# Side-chain swaps in a minibinder against a HicB family antitoxin

The target was a type II toxin-antitoxin system HicB family antitoxin from an unclassified Bosea.

Target sequence: MPRVIALIHQSAGVFGISFPDFPGCLCSADSLDETLRRGTRALTRHVAAMVADGLAIPAPRPLAALRTAPDFAEDIAEAVRIVAVDLPVPEPRPFAPAGAARIGLGWH

Starting binder sequence: MSEEEVRRLSEELAEFFGRMIVKDYLRSGGETDLELNYESTLQVLRPPLEEEEYEELKEEMKKVIERLLREAQ

A model of the two together, with the target as the first chain:
């Protein structure tokens, strides 16, 4: 089951959530619980938009892989919470064409 | 809250969110929408901030984003 890592940071009583493998999926709120709820909804909408546009959904990296990635070491060290969220992908269609267009195009 | 405290709070939040938005943009190779993320962040923050704090945050966050983009070259 694919899990997406989310990082939550805090400054001055305000929280921000980001998803290393889904750039542009950002949210914030004034509590950790609300930030997580808004972030989970934003990820769902972001993935749905990617699917609608025919874009490939990246394979989410596990936390262990992100810890060794130079771009994210500081973010992980500074996070007040690290959360694993289920990848919000619609159920696959029963018969996806084997020789059809690229994955994103096959869902139109 | 004094003028100095408002400015300090705005600078802290602007740096925090500006860094988050720009890091995300650069890691994507410039594929994210900076304006949308800027506006979306400000809309979510609006309810907890006083009008004066919100206006200062808007200006400071724009300045931070512009600075960080220049530094990244």

All structures and outcomes described here were computed, so each verdict reflects a predicted interface and not a measured affinity.

## The second helix near target D30

The predicted effect of swapping P to K at position 47 of the binder was to improve binding. The proline, in the second helix, had no stable contact with the target, whereas the lysine grazed target D30, where a positive charge may have been favorable. Elsewhere, binder L13 shifted from target V14 to S11 and binder I21 met target L26, while binder F17 and D24 lost contact with target S28 and P23, respectively. This mutant became the parent sequence, the reference for further swaps.

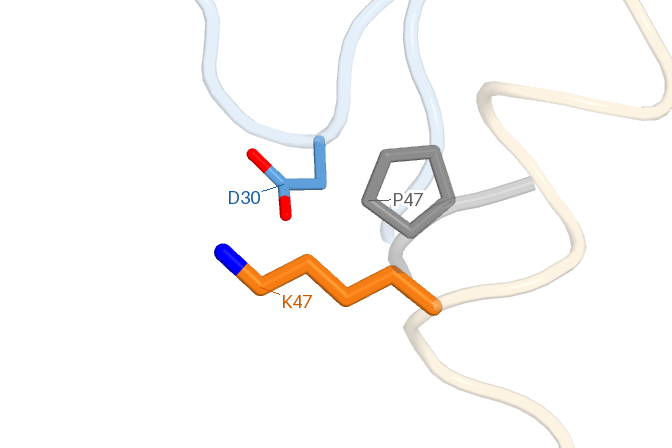
P to K at position 47 beside target D30, with the old side chain in gray, the new one in orange and target residues in blue. Here and below, any dashes link polar atoms that lie close in one sampled model; the text counts only contacts that most of the models share.

## Polar contacts along both helices

E to F at position 12 was flagged as probably binding far more loosely than the parent sequence. The glutamate, in the first helix, had hydrogen-bonded to target S11, which a phenyl ring cannot do. The mutant could not be placed reliably on the target, so this explanation remained an inference.

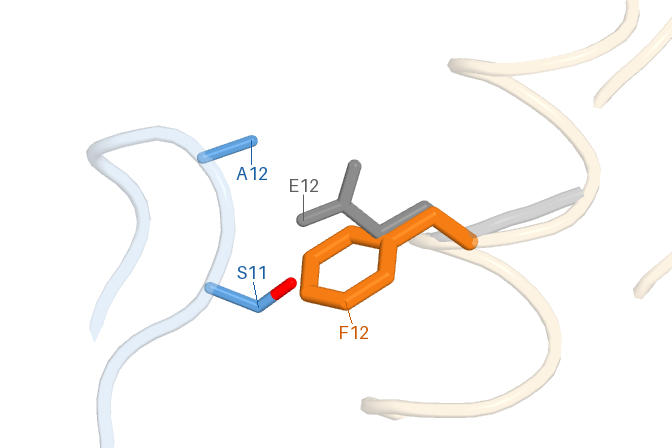
E to F at position 12, overlaid on the earlier design's pose, with target S11 and A12.

The complex bearing R to G at position 27 was likewise predicted to be much looser. The arginine had hydrogen-bonded to the backbone of target D71, rested against target F72 and formed a salt bridge with target D75. No dependable binding mode emerged for glycine, which has no side chain to reach this acidic helix and may also have destabilized the binder's own.

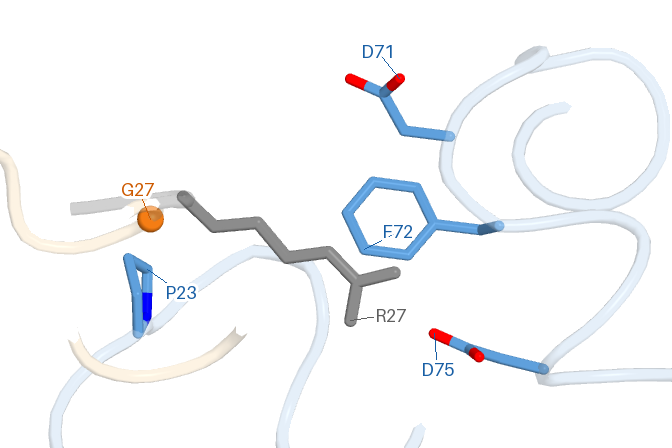
R to G at position 27, with target P23, D71, F72 and D75.

K to H at position 47 was annotated in the predictions as a probably worse binder. Both residues only brushed target D30, so the contacts did not distinguish them. Histidine is mostly uncharged at neutral pH and plausibly offered the aspartate less attraction.

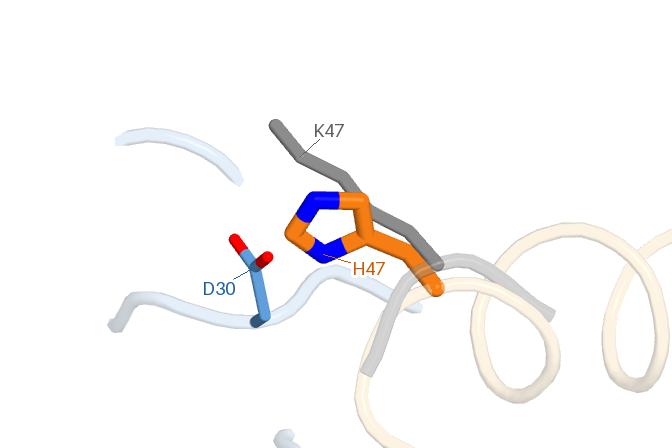
K to H at position 47, with target D30.

The form with D to Y at position 24 was expected to grip the target far less tightly. The aspartate had hydrogen-bonded to the backbone of target G24 and lain against target L26. The mutant's placement was uncertain, perhaps because the ring did not fit so close to that loop.

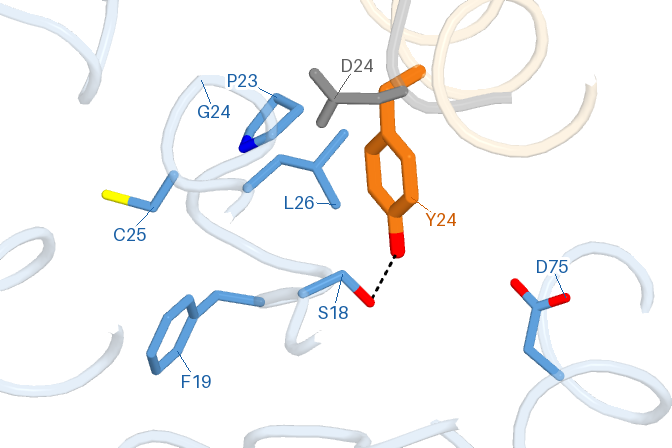
D to Y at position 24, with target residues including P23, G24, C25 and L26.

## Packing around target S11 and V14

Three simultaneous swaps, F to T at position 16, T to A at position 32 and L to F at position 45, strengthened the modelled interface. Binder F16 had covered target H9, Q10 and S11, of which threonine kept only S11. Binder position 32 still skimmed target G24, and position 45 still met target V14. New contacts joined binder R27, N37 and V44 to target P23, L26 and V14, respectively, suggesting a small resettling of the binder. No swap could be credited alone, and all three entered the parent sequence.

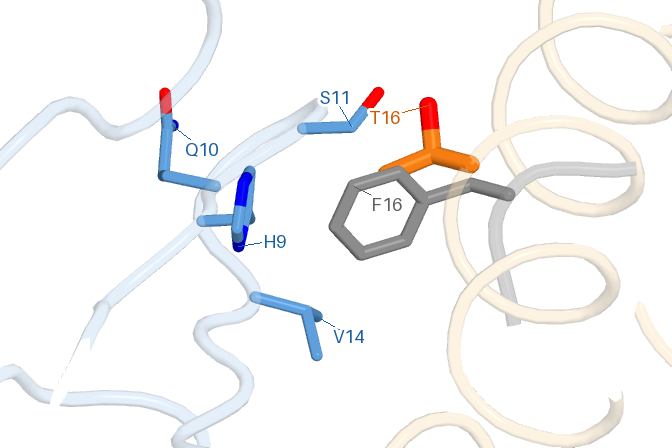
F to T at position 16, with target H9, Q10, S11 and V14.

In essence, F to I at position 17 left predicted binding as it was. Either hydrophobic side chain lay against target V14, suggesting that the ring was dispensable. Binder E12 gained contacts with target S11 and A12, binder L13 traded target S11 for V14, and binder V44 left target S28. The swap was not retained.

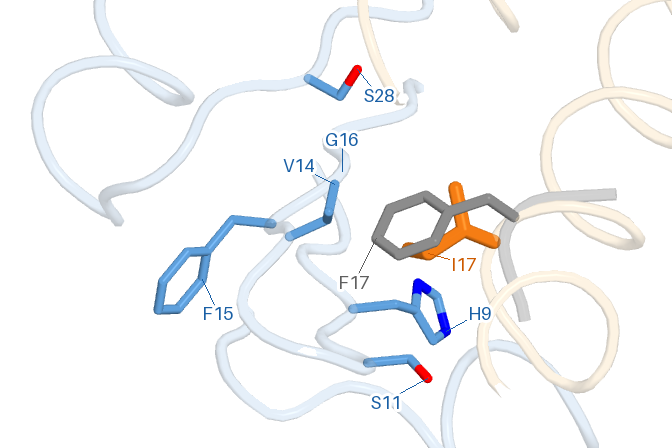
F to I at position 17, with target residues including V14, F15 and G16.

The combination of L to W at position 13, D to Q at position 24 and S to F at position 28 was flagged as probably far looser than the parent sequence. Binder L13 had lain against target S11 and A12, binder D24 against target G24 and L26, and binder S28 against target P23. Every replacement was larger, making crowding plausible, but the mutant had no reliable pose and no single swap could be blamed.

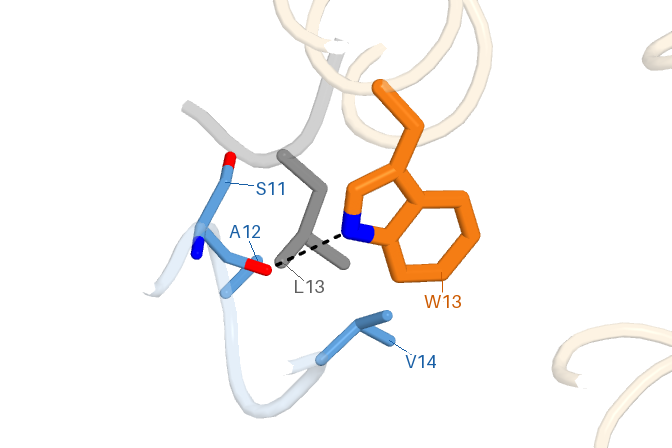
L to W at position 13, with target S11, A12 and V14.

The complex carrying T to L at position 41 was predicted to be looser than that of the parent sequence. Threonine had lightly touched target S28, and leucine made only glancing contact with target V14 and S28. Binder F17 gained target Q10, but binder V44 lost target S28. A small polar residue may have suited that target serine better.

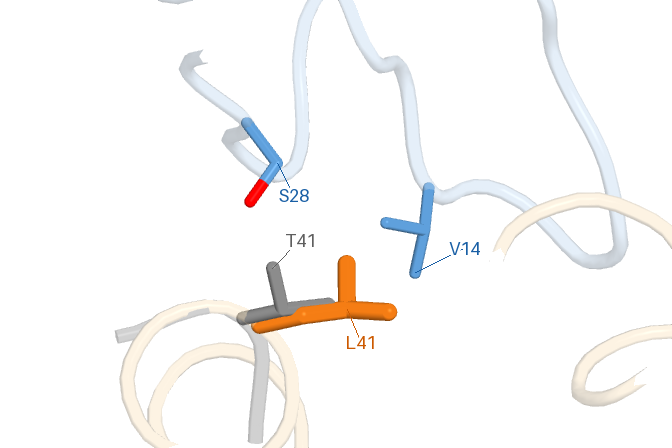
T to L at position 41, with target V14 and S28.

## The target's P23 to L26 loop and neighboring acidic helix

D to Y at position 24, repeated in the updated parent sequence, was again predicted to give a far worse binder. No trustworthy pose replaced the one in which aspartate met target G24 and L26, so the intervening swaps had apparently not made tyrosine acceptable.

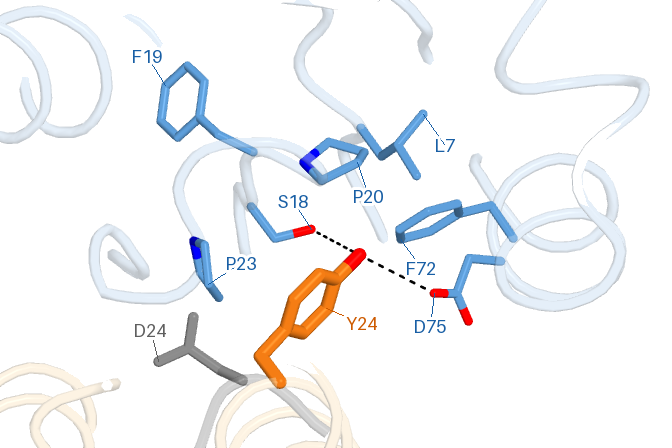
D to Y at position 24, with target residues including S18, F19, P23 and D75.

The form with S to N at position 28 was computed to hold the target much less tightly. Both residues sat against target P23. Binder R19 gained a salt bridge with target E74 and binder M20 reached target S18, while binder V44 lost target S28. These changes did not readily explain so large a decline, although space beside the proline may have been limited.

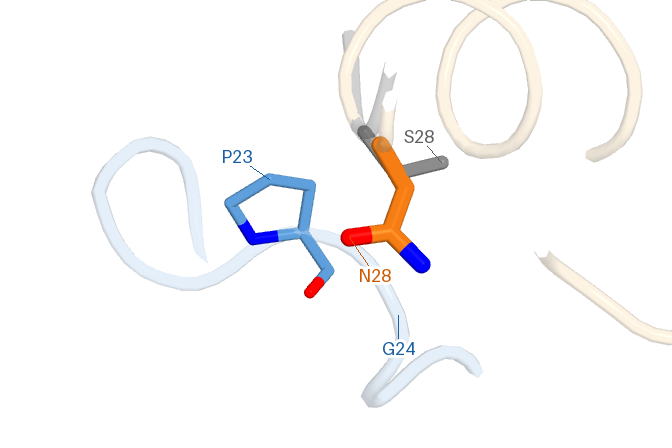
S to N at binder position 28, with target P23 and G24.

According to the model, R to K at position 27 weakened the interface. Lysine stayed against target P23 and F72 and formed a salt bridge with target D71, but lacked arginine's hydrogen bond to that residue's backbone and its bridge to target D75. New contacts from binder K23 and D24 did not compensate. Charge alone thus seemed insufficient, perhaps because arginine's broad guanidinium group can engage several partners at once.

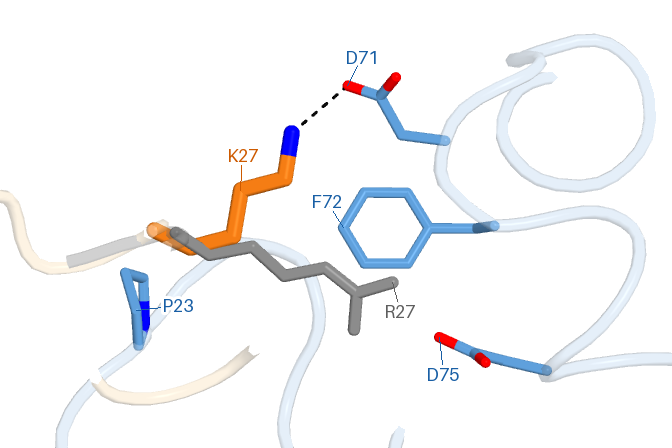
R to K at position 27, with target P23, D71, F72 and D75.

## The edge formed by target A12, V14 and D30

What P to V at position 48 did was greatly increase predicted binding. The proline had made no persistent contact, whereas valine lightly touched target A12, V14 and D30. The adjacent binder K47 now formed a salt bridge with target D30, although binder T16 lost target S11. Removing the proline may have let the helix present that lysine more favorably. This mutant became the parent sequence.

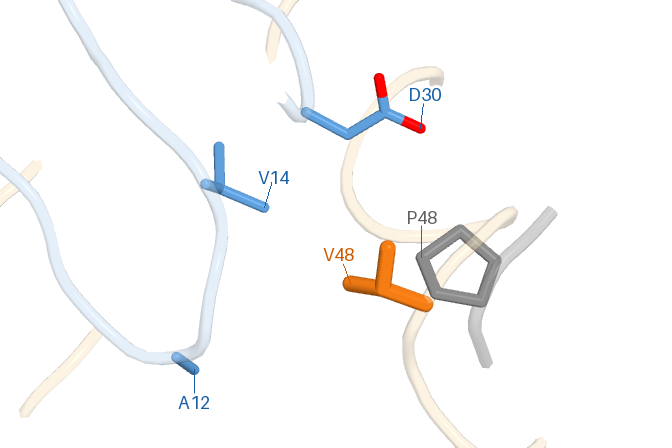
P to V at position 48, with target A12, V14 and D30.

## Contacts around target G24 and L26

D to A at position 24 was flagged by the predictions as much looser than the parent sequence. Alanine still touched target L26 but lost the hydrogen bond to the target G24 backbone. Binder M20, I21 and R27 also lost, respectively, contact with target H9, contact with target L26 and a salt bridge to target D71, while binder E12 and T16 regained target S11. The aspartate may therefore have helped seat this stretch of helix.

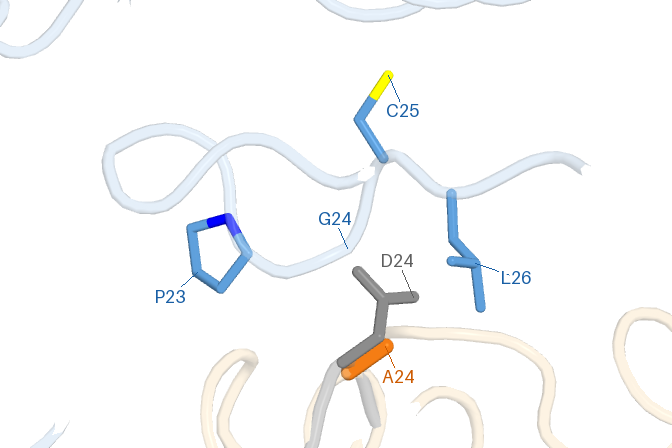
D to A at position 24, with target P23, G24, C25 and L26.

With N to M at position 37, the modelled complex was also far looser. Methionine kept the contact with target L26, but binder I21 lost it, binder M20 left target H9, and binder T41 lost a hydrogen bond to target S28. Despite new contacts from binder T16 and D24, the longer side chain appeared to disturb the fit of both helices.

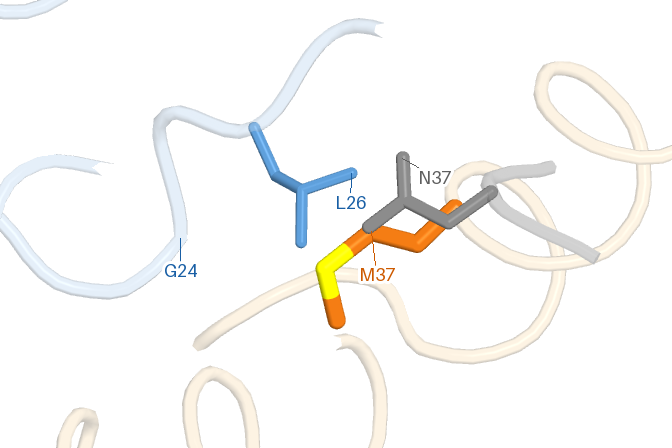
N to M at position 37, with target G24 and L26.

D to N at position 24 was annotated as a far worse predicted binder. Asparagine lay against target G24 and L26 without the backbone hydrogen bond, and binder M20 and T41 again lost their interactions with target H9 and S28. Since the two side chains are nearly the same size, the carboxylate itself seemed to matter, consistent with every other swap at this position.

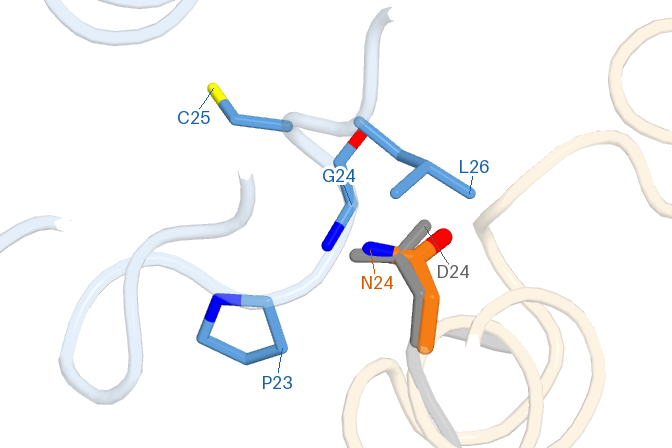
D to N at position 24, with target P23, G24, C25 and L26.

## The interface as a whole

The best design carried T16, A32, F45, K47 and V48, and was predicted to bind far better than the starting design, with a confidently modelled interface.

Final binder sequence: MSEEEVRRLSEELAETFGRMIVKDYLRSGGEADLELNYESTLQVFRKVLEEEEYEELKEEMKKVIERLLREAQ

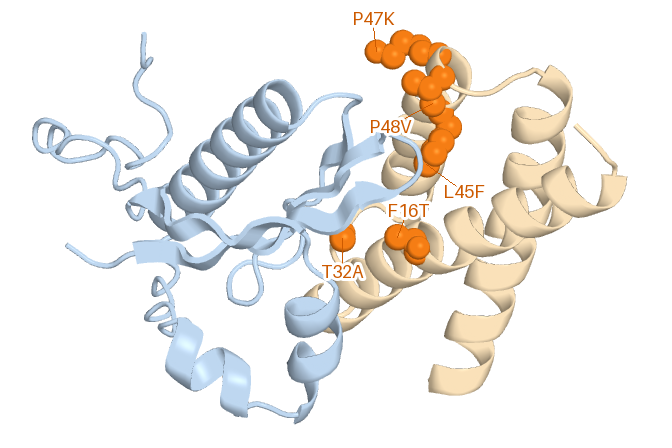
The final complex, with the target in pale blue, the binder in pale orange and side chains that differ from the start as orange spheres.

On the binder's first helix, the predictions favored aspartate at position 24 for the target G24 backbone, arginine at 27 for target D71, F72 and D75, and a small serine at 28 beside target P23. Hydrophobic binder residues L13, F17, M20 and I21 covered the surface around target A12, V14, G16 and L26, with isoleucine about as good at 17. Binder R19 and K23 added salt bridges to target E78 and D75.

On the second helix, they favored asparagine at 37 against target L26, threonine at 41 bonded to target S28, hydrophobic residues at 44 and 45 over target V14, and lysine at 47 paired with target D30, followed by valine at 48. They disfavored prolines at 47 and 48, histidine at 47, phenylalanine at 12, the larger residues tried at 28, 37 and 41, and every tested replacement of binder D24 or R27, however conservative.